# Mutating a minibinder against a phosphohistidine phosphatase

The target is a phosphohistidine phosphatase from Beutenbergiaceae.

Target sequence: MPVPVPRTLVLMRHASAQPWADADGSDHDRELTSAGLRQAAAAGRALAGRGFSPDLVLVSSAVRTRQTWEQVAAGLPRHGDVEVRDDLYDADAGDVAGLLTEVDDAVATVLVIGHEPVISSLARRLASAGSSAAHLVAAGVPTATRCVLEVDSPWSDLAPRGADLVAVDRTPTD

Starting binder: SRRRKLTPEEVRAEVSKKLRQLGGVIRMQQAAARQGKLTHKVYLRPMDAKLDIIDQIRDILAQ

Predicted complex (target, then binder):
């Protein structure tokens, strides 16, 4: 039973972050670098330039993913609900796919901000065989990369190979 | 400033620093493995951190 509203999923890796090996914190609390803050802001402008206005944002509870969202949000003309989620911090690709099947089918656009290797793994899992950009996620994605997927089903029916990976947008650090 | 090109000596210093940080994450992971403590968290979190460092090295070298 097709849903009349097209659905878009954007999977985004957080921007450049301080290394874990620094003495002053846990991995969860690693902050973006100064370059990472500017990178995330540029990624937000690029999302706005594509006309993205997410209806739902799912962001890992790590500081670096929340800071990435804050910078992205500043560049968007509007956005819907934001959920900061502990269960995204330690999720694997299957866990995130499961969370996505629970999204209300009426939601048109979802942004997920998370971590490698999960972002690239999930993009590969969902990409149909004919996806034009699938080769770009085979070896992982750089910080701040957005994988853009067009979903042809309700979220509740989302399955492997059930989306078209139509773009992999990169934003290098300056 | 952060936008200026690093000198060759600064590049070498920054890359050396990042390689030491990468080595630290790898040794932490090895220690957990030897203690039989390979869990989801010990596996995935170090992978993201290692990729962060590798990306930063690549950016320094590509300036």
């Amino acid at each position: 039973m097709p849903v009349p509203v097209p659905r878009t999923l954007v999977l985004m890796r957080h921007a450049s972050a301080q290394p874990w090996a620094d003495a002053d914190g846990s991995d969860h609390d690693r902050e973006l670098t100064s370059a990472g803050l500017r990178q995330a802001a540029a990624a937000g402008r690029a999302l706005a330039g594509r006309g993205f206005s997410p209806d739902l944002v799912l962001v890992s509870s790590a500081v670096r993913t929340r800071q990435t969202w804050e910078q992205v949000a500043a560049g968007l003309p509007r956005h819907g609900d934001v959920e900061v989620r502990d269960d995204l911090y330690d999720a694997d690709a299957g866990d995130v796919a499961g969370l996505l099947t629970e999204v209300d089918d009426a939601v048109a656009t979802v942004l997920v901000i998370g971590h490698e290797p999960v972002i690239s793994s999930l993009a590969r899992r969902l990409a149909s065989a004919g996806s034009s950009a699938a080769h770009l996620v085979a070896a992982g994605v750089p910080t701040a990369t957005r994988c853009v997927l067009e979903v042809d089903s309700p979220w509740s029916d989302l399955a492997p190979r059930g989306a078209d990976l139509v773009a992999v947008d990169r934003t290098p650090t300056d | 400033s952060r936008r200026r090109k690093l000198t060759p000596e600064e590049v070498r210093a920054e890359v050396s620093k990042k390689l030491r940080q990468l080595g630290g994450v790898i040794r932490m992971q090895q220690a957990a493995a030897r203690q039989g403590k390979l869990t989801h968290k010990v596996y995935l979190r170090p992978m993201d951190a290692k990729l962060d460092i590798i990306d930063q090295i690549r950016d320094i070298l590509a300036q």

Nothing here is measured: the structures and all effects on binding are computed predictions.

## P46W/Q56N

Q: I need a binder at least as good as the starting design. Does P46W/Q56N clear that bar?

A: Yes, it is predicted to surpass it, and it becomes the template, the design that new mutations are made on. The start has no reliable binding pose. Now N56 on the binder's second helix hydrogen-bonds to target S16. W46 makes no lasting contact, though removing proline may steady that helix. Either mutation could be responsible.

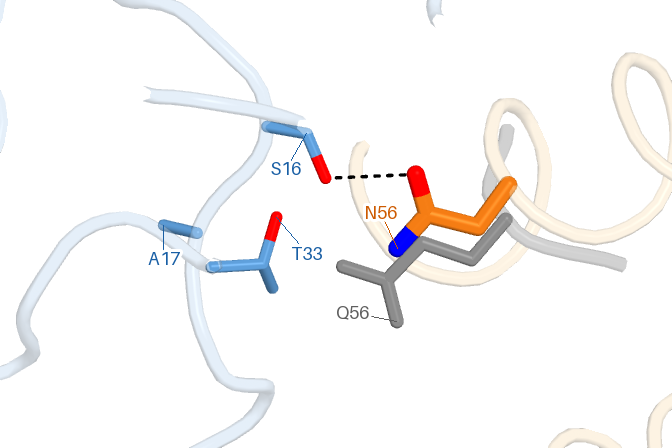
Q56N near target S16, A17 and T33, with the old side chain gray, the new one orange and target residues blue. Dashes in these pictures mark polar contacts in a single prediction; the text follows the consensus of the predictions, so the two can differ.

## R2V/K41R/D52M

Q: Would R2V/K41R/D52M be a step backward?

A: Yes, predicted binding worsens sharply. In the template, R2 grazes target D174, K41 rests against target D90, and D52 forms a salt bridge with target R30. The variant cannot be placed reliably, perhaps because neutral methionine cannot replace that bridge.

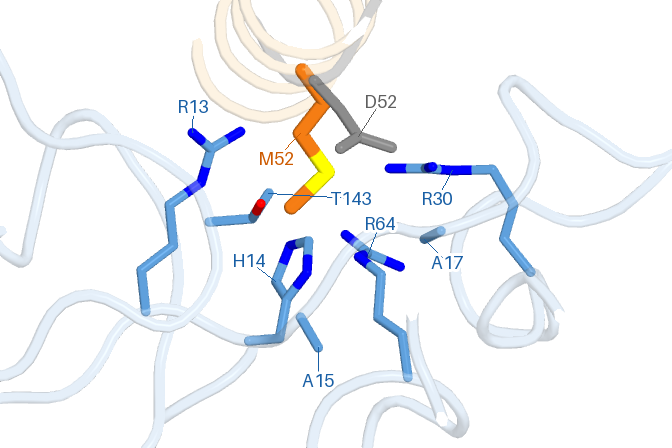
D52M, laid onto the template's pose, near target R13, R30 and R64.

## H40Y/K50M/N56Q

Q: Claim: H40Y/K50M/N56Q and the template bind about equally. True or false?

A: True, according to the prediction, so the template stays. Neither Y40 nor M50 holds onto the target, and Q56 keeps the hydrogen bond to target S16. Binder D48 loses bonds to target H115 and E116 while binder D59 gains contacts with target P172 and the T173 backbone, changes that may cancel.

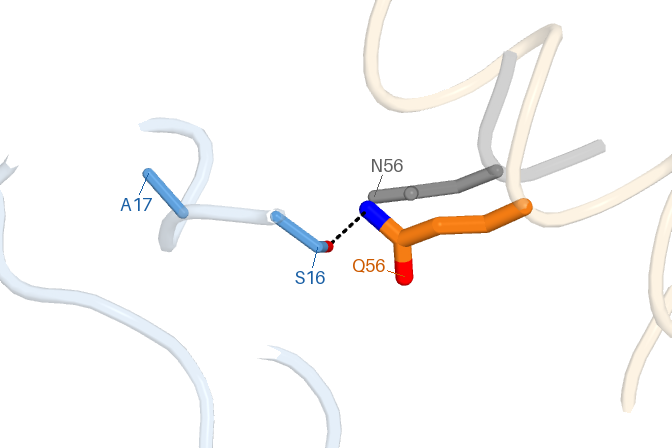
N56Q beside target S16 and A17.

## M28W/D59Y

Q: Could you tell me whether M28W/D59Y tends to improve or spoil binding?

A: It is predicted to spoil it badly. M28, on the binder's first helix, lies against target W20 and A23, and D59 hydrogen-bonds to target T173. With bulky rings at both positions, no convincing complex forms, possibly through crowding.

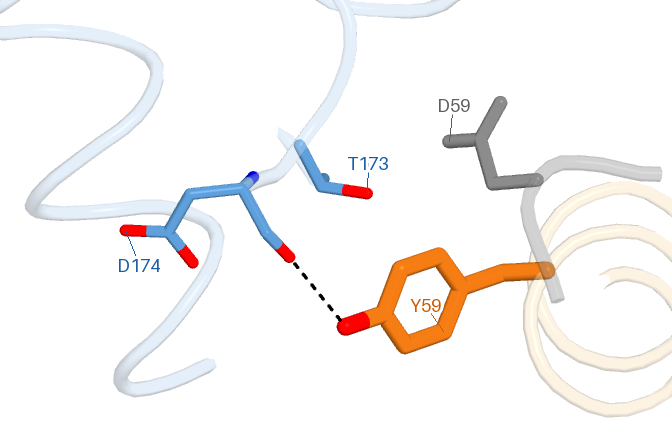
D59Y beside target T173 and D174.

## Q30E/Q35E/W46F

Q: Would Q30E/Q35E/W46F hurt the binder's grip?

A: No, the modelled grip improves greatly, and this becomes the template. Unlike the tryptophan it replaces, F46 settles against target W20. Binder A49 also reaches that ring, and M28 reaches target D22. The smaller aromatic may fit better, but E30 and E35, despite making no steady contact, could contribute by reducing the binder's positive charge.

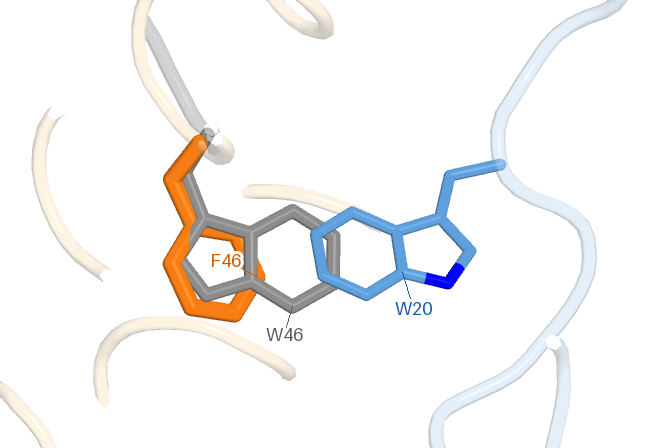
W46F beside target W20.

## F46M/D48R/R58K

Q: Would you expect F46M/D48R/R58K to help the binder engage?

A: No, it is expected to hinder engagement severely, leaving no trustworthy pose. Binder D48 pairs with target R64 and hydrogen-bonds to target H115, so arginine here probably turns attraction into repulsion. The binder also gives up F46's ring against target W20, while R58 only skims target P142.

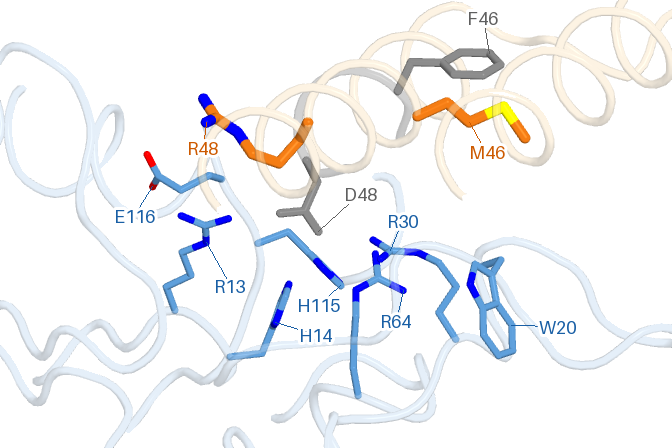
D48R and F46M near target W20, R64 and H115.

## F46P/N56Q

Q: I need to at least match the template. Does F46P/N56Q manage that?

A: No, it falls far short in the prediction, with no settled pose. Proline removes the ring that meets target W20 and cannot donate a helical backbone hydrogen bond. It is the likelier culprit, since H40Y/K50M/N56Q tolerates Q56.

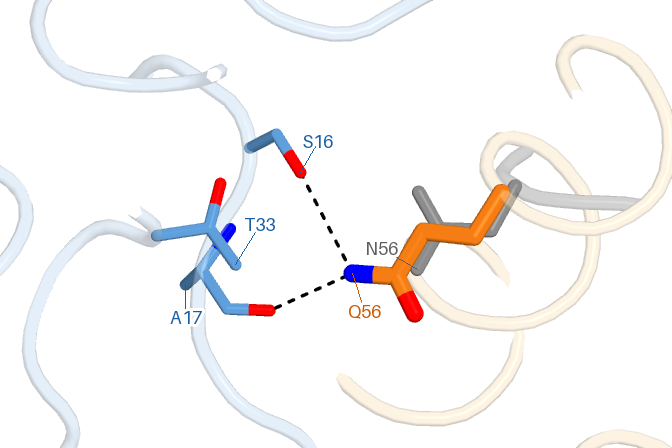
N56Q near target S16, A17 and T33.

## F46L/N56E

Q: Would F46L/N56E set this binder back?

A: Yes, computed binding is far worse. Yet L46 still meets target W20, and E56 hydrogen-bonds to target S16, which N56 only brushes in this template. New contacts even appear with target D92, V118 and T143. The contacts do not explain this loss.

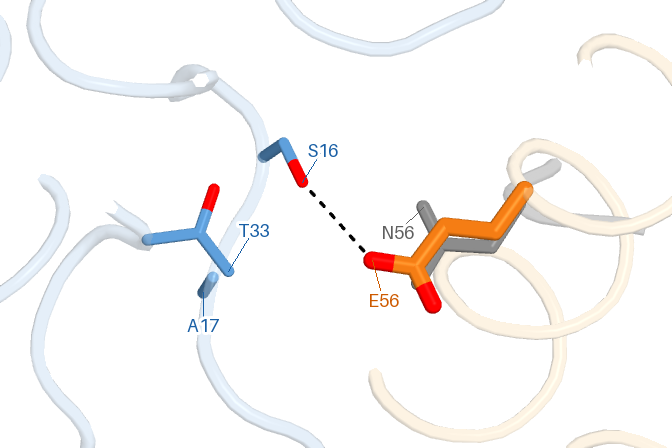
N56E near target S16, A17 and T33.

## M28Y/R45Q/I53A

Q: True or false: M28Y/R45Q/I53A binds about as well as the template?

A: False; it is predicted to bind worse. Binder R45 contacts target D27, hydrogen-bonds to target Y89 and forms a salt bridge with target D90. Glutamine keeps only the packing against Y89. Binder Y28 also loses target W20, and A53 loses target P19. A new bridge from binder K41 to target D90 apparently cannot compensate.

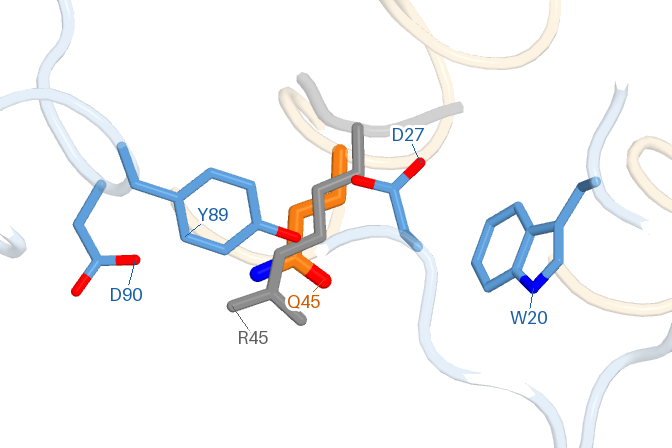
R45Q among target W20, D27, Y89 and D90.

## M28F/F46L

Q: Does M28F/F46L tend to improve binding or spoil it?

A: It tends to spoil it in the model. L46 stays against target W20, but F28 touches only target A23, whereas methionine also reaches W20 and D22. A flexible chain may follow this target loop better than a ring does, although F46L could share the blame.

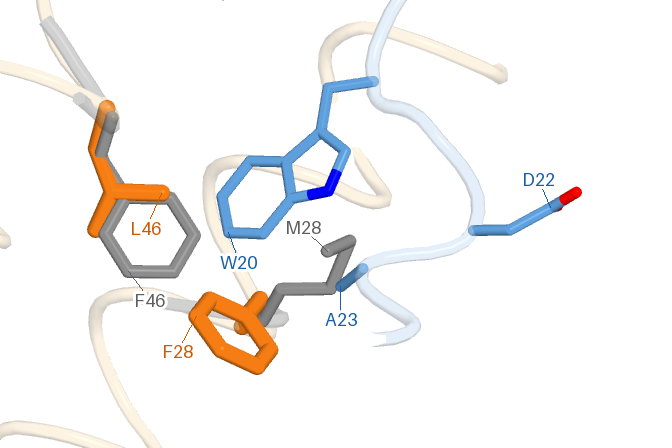
M28F and F46L near target W20, D22 and A23.

## M28V/D52P

Q: Would M28V/D52P loosen the binder's hold?

A: Yes, predicted binding weakens drastically, and the pose becomes uncertain. Proline removes D52's salt bridges to target R13 and R30 and may distort the second helix. Valine may also be too short to reproduce M28's packing.

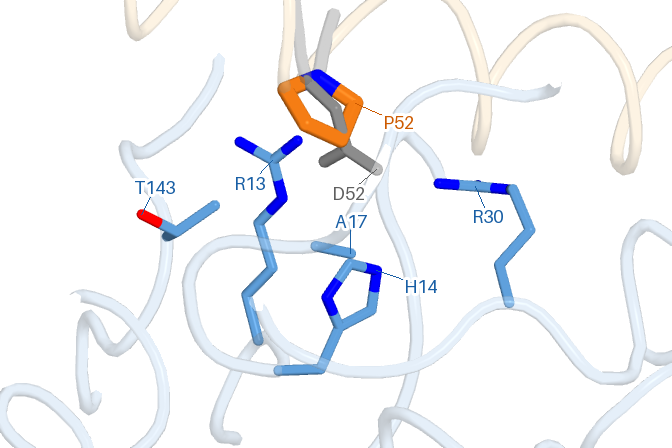
D52P, laid onto the template's pose, near target R13, H14 and R30.

## K41Y/D52E

Q: Should K41Y/D52E help the binder engage the target?

A: No, predicted engagement seems unaffected, and the template stays. Y41 keeps K41's contact with target D90 and adds target A91 and a hydrogen bond to target D95. E52 retains the bridge to target R30 but trades target R13 for S16, A17 and T143. Contacts come and go elsewhere too. Keeping the negative charge may be what makes this swap tolerable.

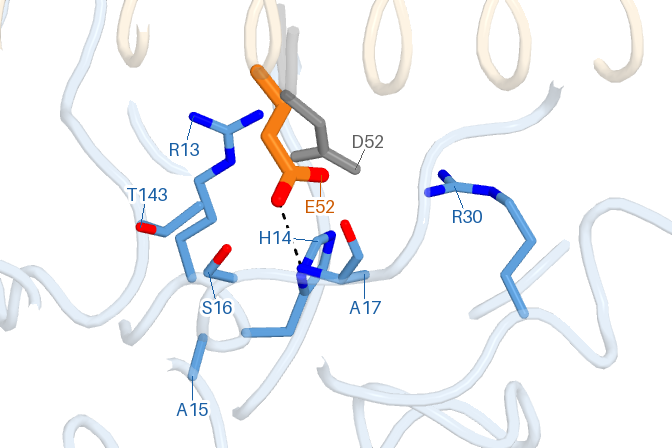
D52E among target R13, S16, A17, R30 and T143.

## R45A/L51Y

Q: I need something no worse than the template. Does R45A/L51Y qualify?

A: No, its predicted binding falls far short, without a dependable pose. Alanine cannot supply R45's bonds to target Y89 and D90, and tyrosine may be too large where L51 meets target E116. Either could account for the drop.

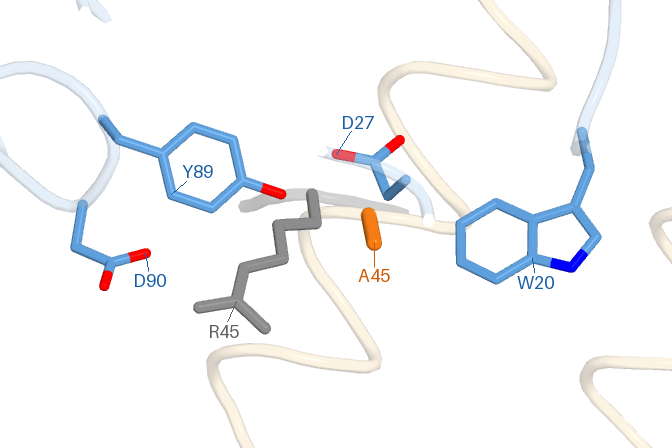
R45A among target W20, D27, Y89 and D90.

## R3M/M28Q

Q: Would R3M/M28Q be a step backward?

A: Yes, modelled binding worsens. R3M, in the binder's N-terminal loop, removes a positive charge beside target R38, which ought to ease repulsion. But polar Q28 loses methionine's contacts with target W20, D22 and A23, and that plausibly outweighs any relief.

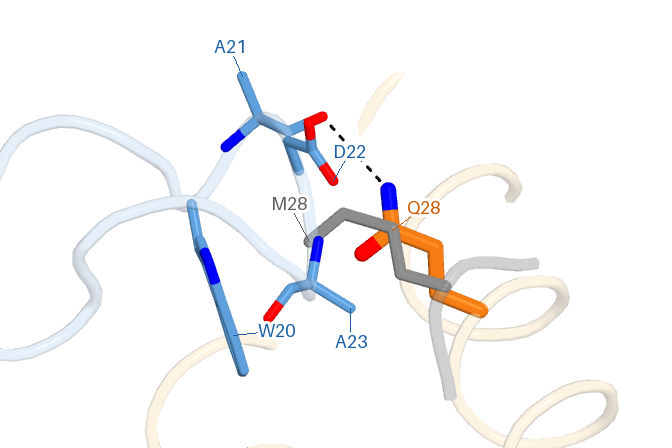
M28Q beside target W20, A21, D22 and A23.

## F46M/D48R/D55N

Q: Claim: F46M/D48R/D55N and the template bind about equally. True or false?

A: False; the variant is predicted to bind far worse and finds no clear placement. It repeats F46M/D48R and also neutralizes D55, which pairs with target R13. Removing acids that face target arginines probably spoils the charge match.

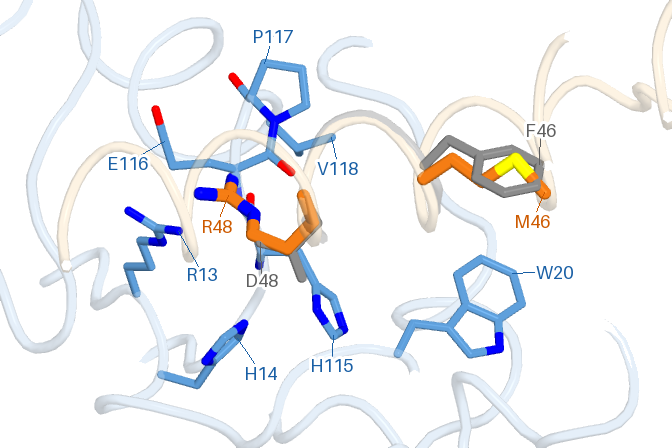
D48R and F46M, laid onto the template's pose, near target R13, W20 and H115.

## R3L/L51K/D52L

Q: Can you say whether R3L/L51K/D52L improves or spoils binding?

A: It spoils predicted binding severely, and no credible pose remains. Leucine cannot replace D52's bridges to target R13 and R30, and lysine puts a charge where L51 rests against target E116. Removing binder R3's charge near target R38 does not rescue the combination.

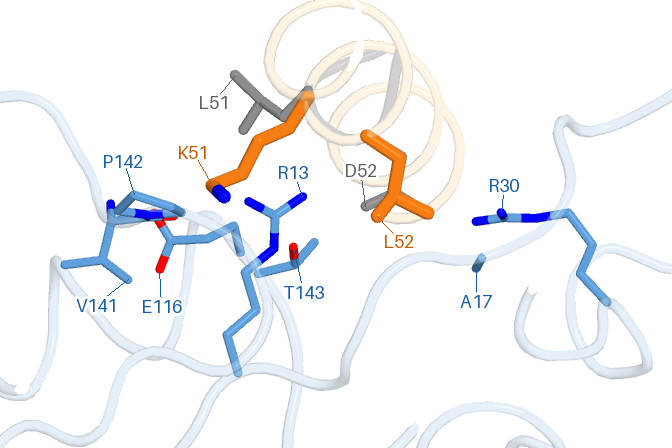
D52L and L51K, laid onto the template's pose, near target R13, R30 and E116.

## L44W/D48E/D52W

Q: Would L44W/D48E/D52W hurt the binder's grip?

A: Yes, the computed grip is much weaker and the pose unresolved. Every side chain grows: L44 against target D92 and P117, D48 against target R64 and H115, and D52 against target R13 and R30. Crowding and the lost charge at binder position 52 are both plausible causes.

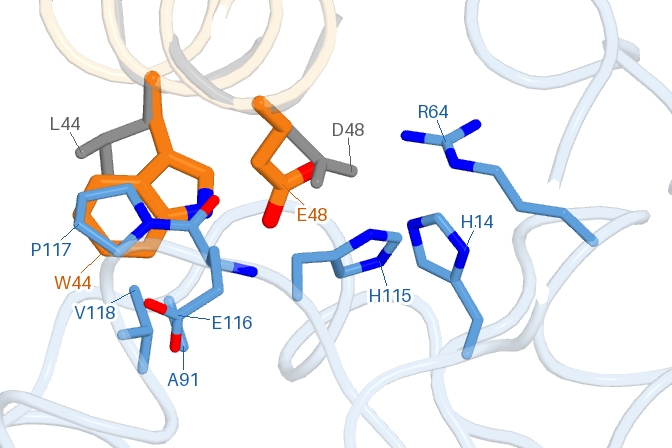
L44W and D48E, laid onto the template's pose, near target R64, H115 and P117.

## G24A/N56Q

Q: Would you expect G24A/N56Q to help this binder engage?

A: Yes, it is predicted to help greatly, and it becomes the template. Where N56 only brushes target S16 and A17, the longer Q56 hydrogen-bonds to S16 and the A17 backbone. Binder D48 and D55 gain bonds to the backbones of target E116 and T143, respectively. A24 makes no steady contact, but alanine favors a helix more than glycine does and may stiffen the first one. Earlier variants carrying N56Q show no gain, so glutamine cannot take sole credit.

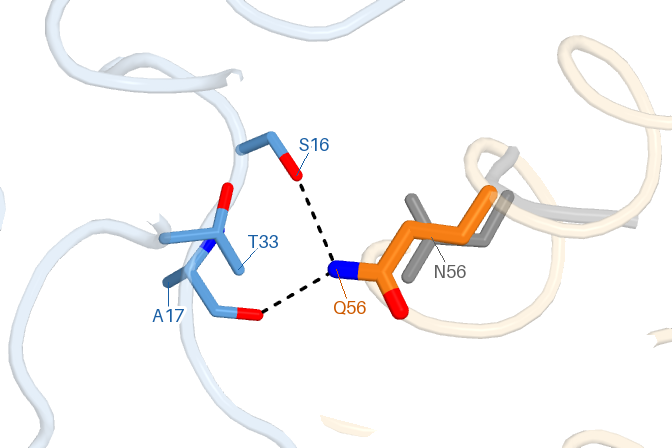
N56Q near target S16, A17 and T33.

## D48E/D55I

Q: I need a binder at least as good as this template. Does D48E/D55I clear that bar?

A: No, it is predicted to fall far short, with no reliable pose. Binder D48 bonds to target R13, R64, H14, H115 and the E116 backbone. Glutamate keeps the charge but may be too long for that arrangement. Isoleucine also cannot make D55's bonds to target R13 and T143, so the two effects remain entangled.

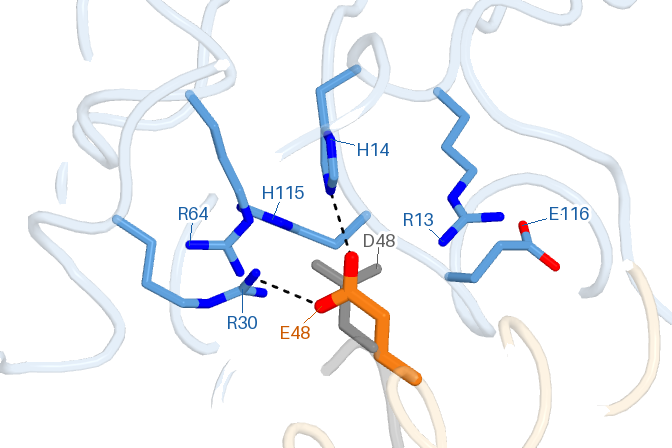
D48E among target R13, H14, R64, H115 and E116.

## What this target wants from a binder

The best design is the G24A/N56Q variant, with a confidently modelled interface and far better predicted binding than the start. Its net mutations are G24A/Q30E/Q35E/P46F, since position 56 returns to glutamine.

Final binder: SRRRKLTPEEVRAEVSKKLRQLGAVIRMQEAAAREGKLTHKVYLRFMDAKLDIIDQIRDILAQ

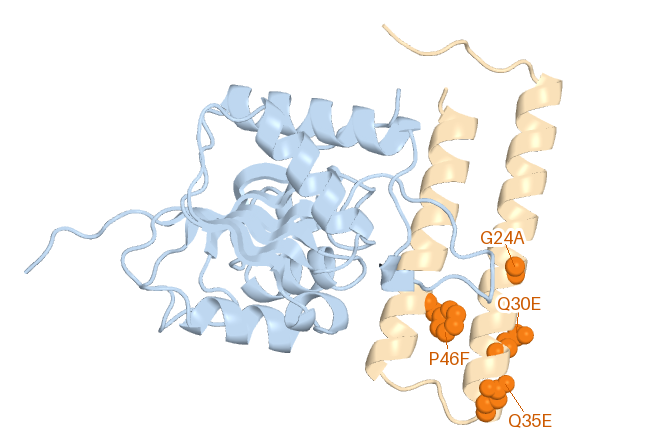
The final complex, with the target pale blue, the binder pale orange and side chains that differ from the start as orange spheres.

The predictions favor acids along the binder's second helix, facing the target's arginines and histidines. Aspartate 48 sits at the center, supported by D55. Position 52 accepts aspartate or glutamate, and every variant without an acid there fares far worse, although D52 is not among the final design's steady contacts.

They also favor a nonpolar surround for target W20, made of binder V25, flexible M28, aromatic F46 and small A49. Nearby, binder R45 supplies a positive partner for target D90, and L44 covers target D92 and P117. Binder Q56 and D59 add hydrogen bonds, while A24 may support the fold.

The modelled results argue against proline in the second helix, removing or reversing its central negative charges, shortening R45, and replacing M28 or F46. These lessons are inferred from combined mutations, and extra contacts alone do not guarantee better predicted binding.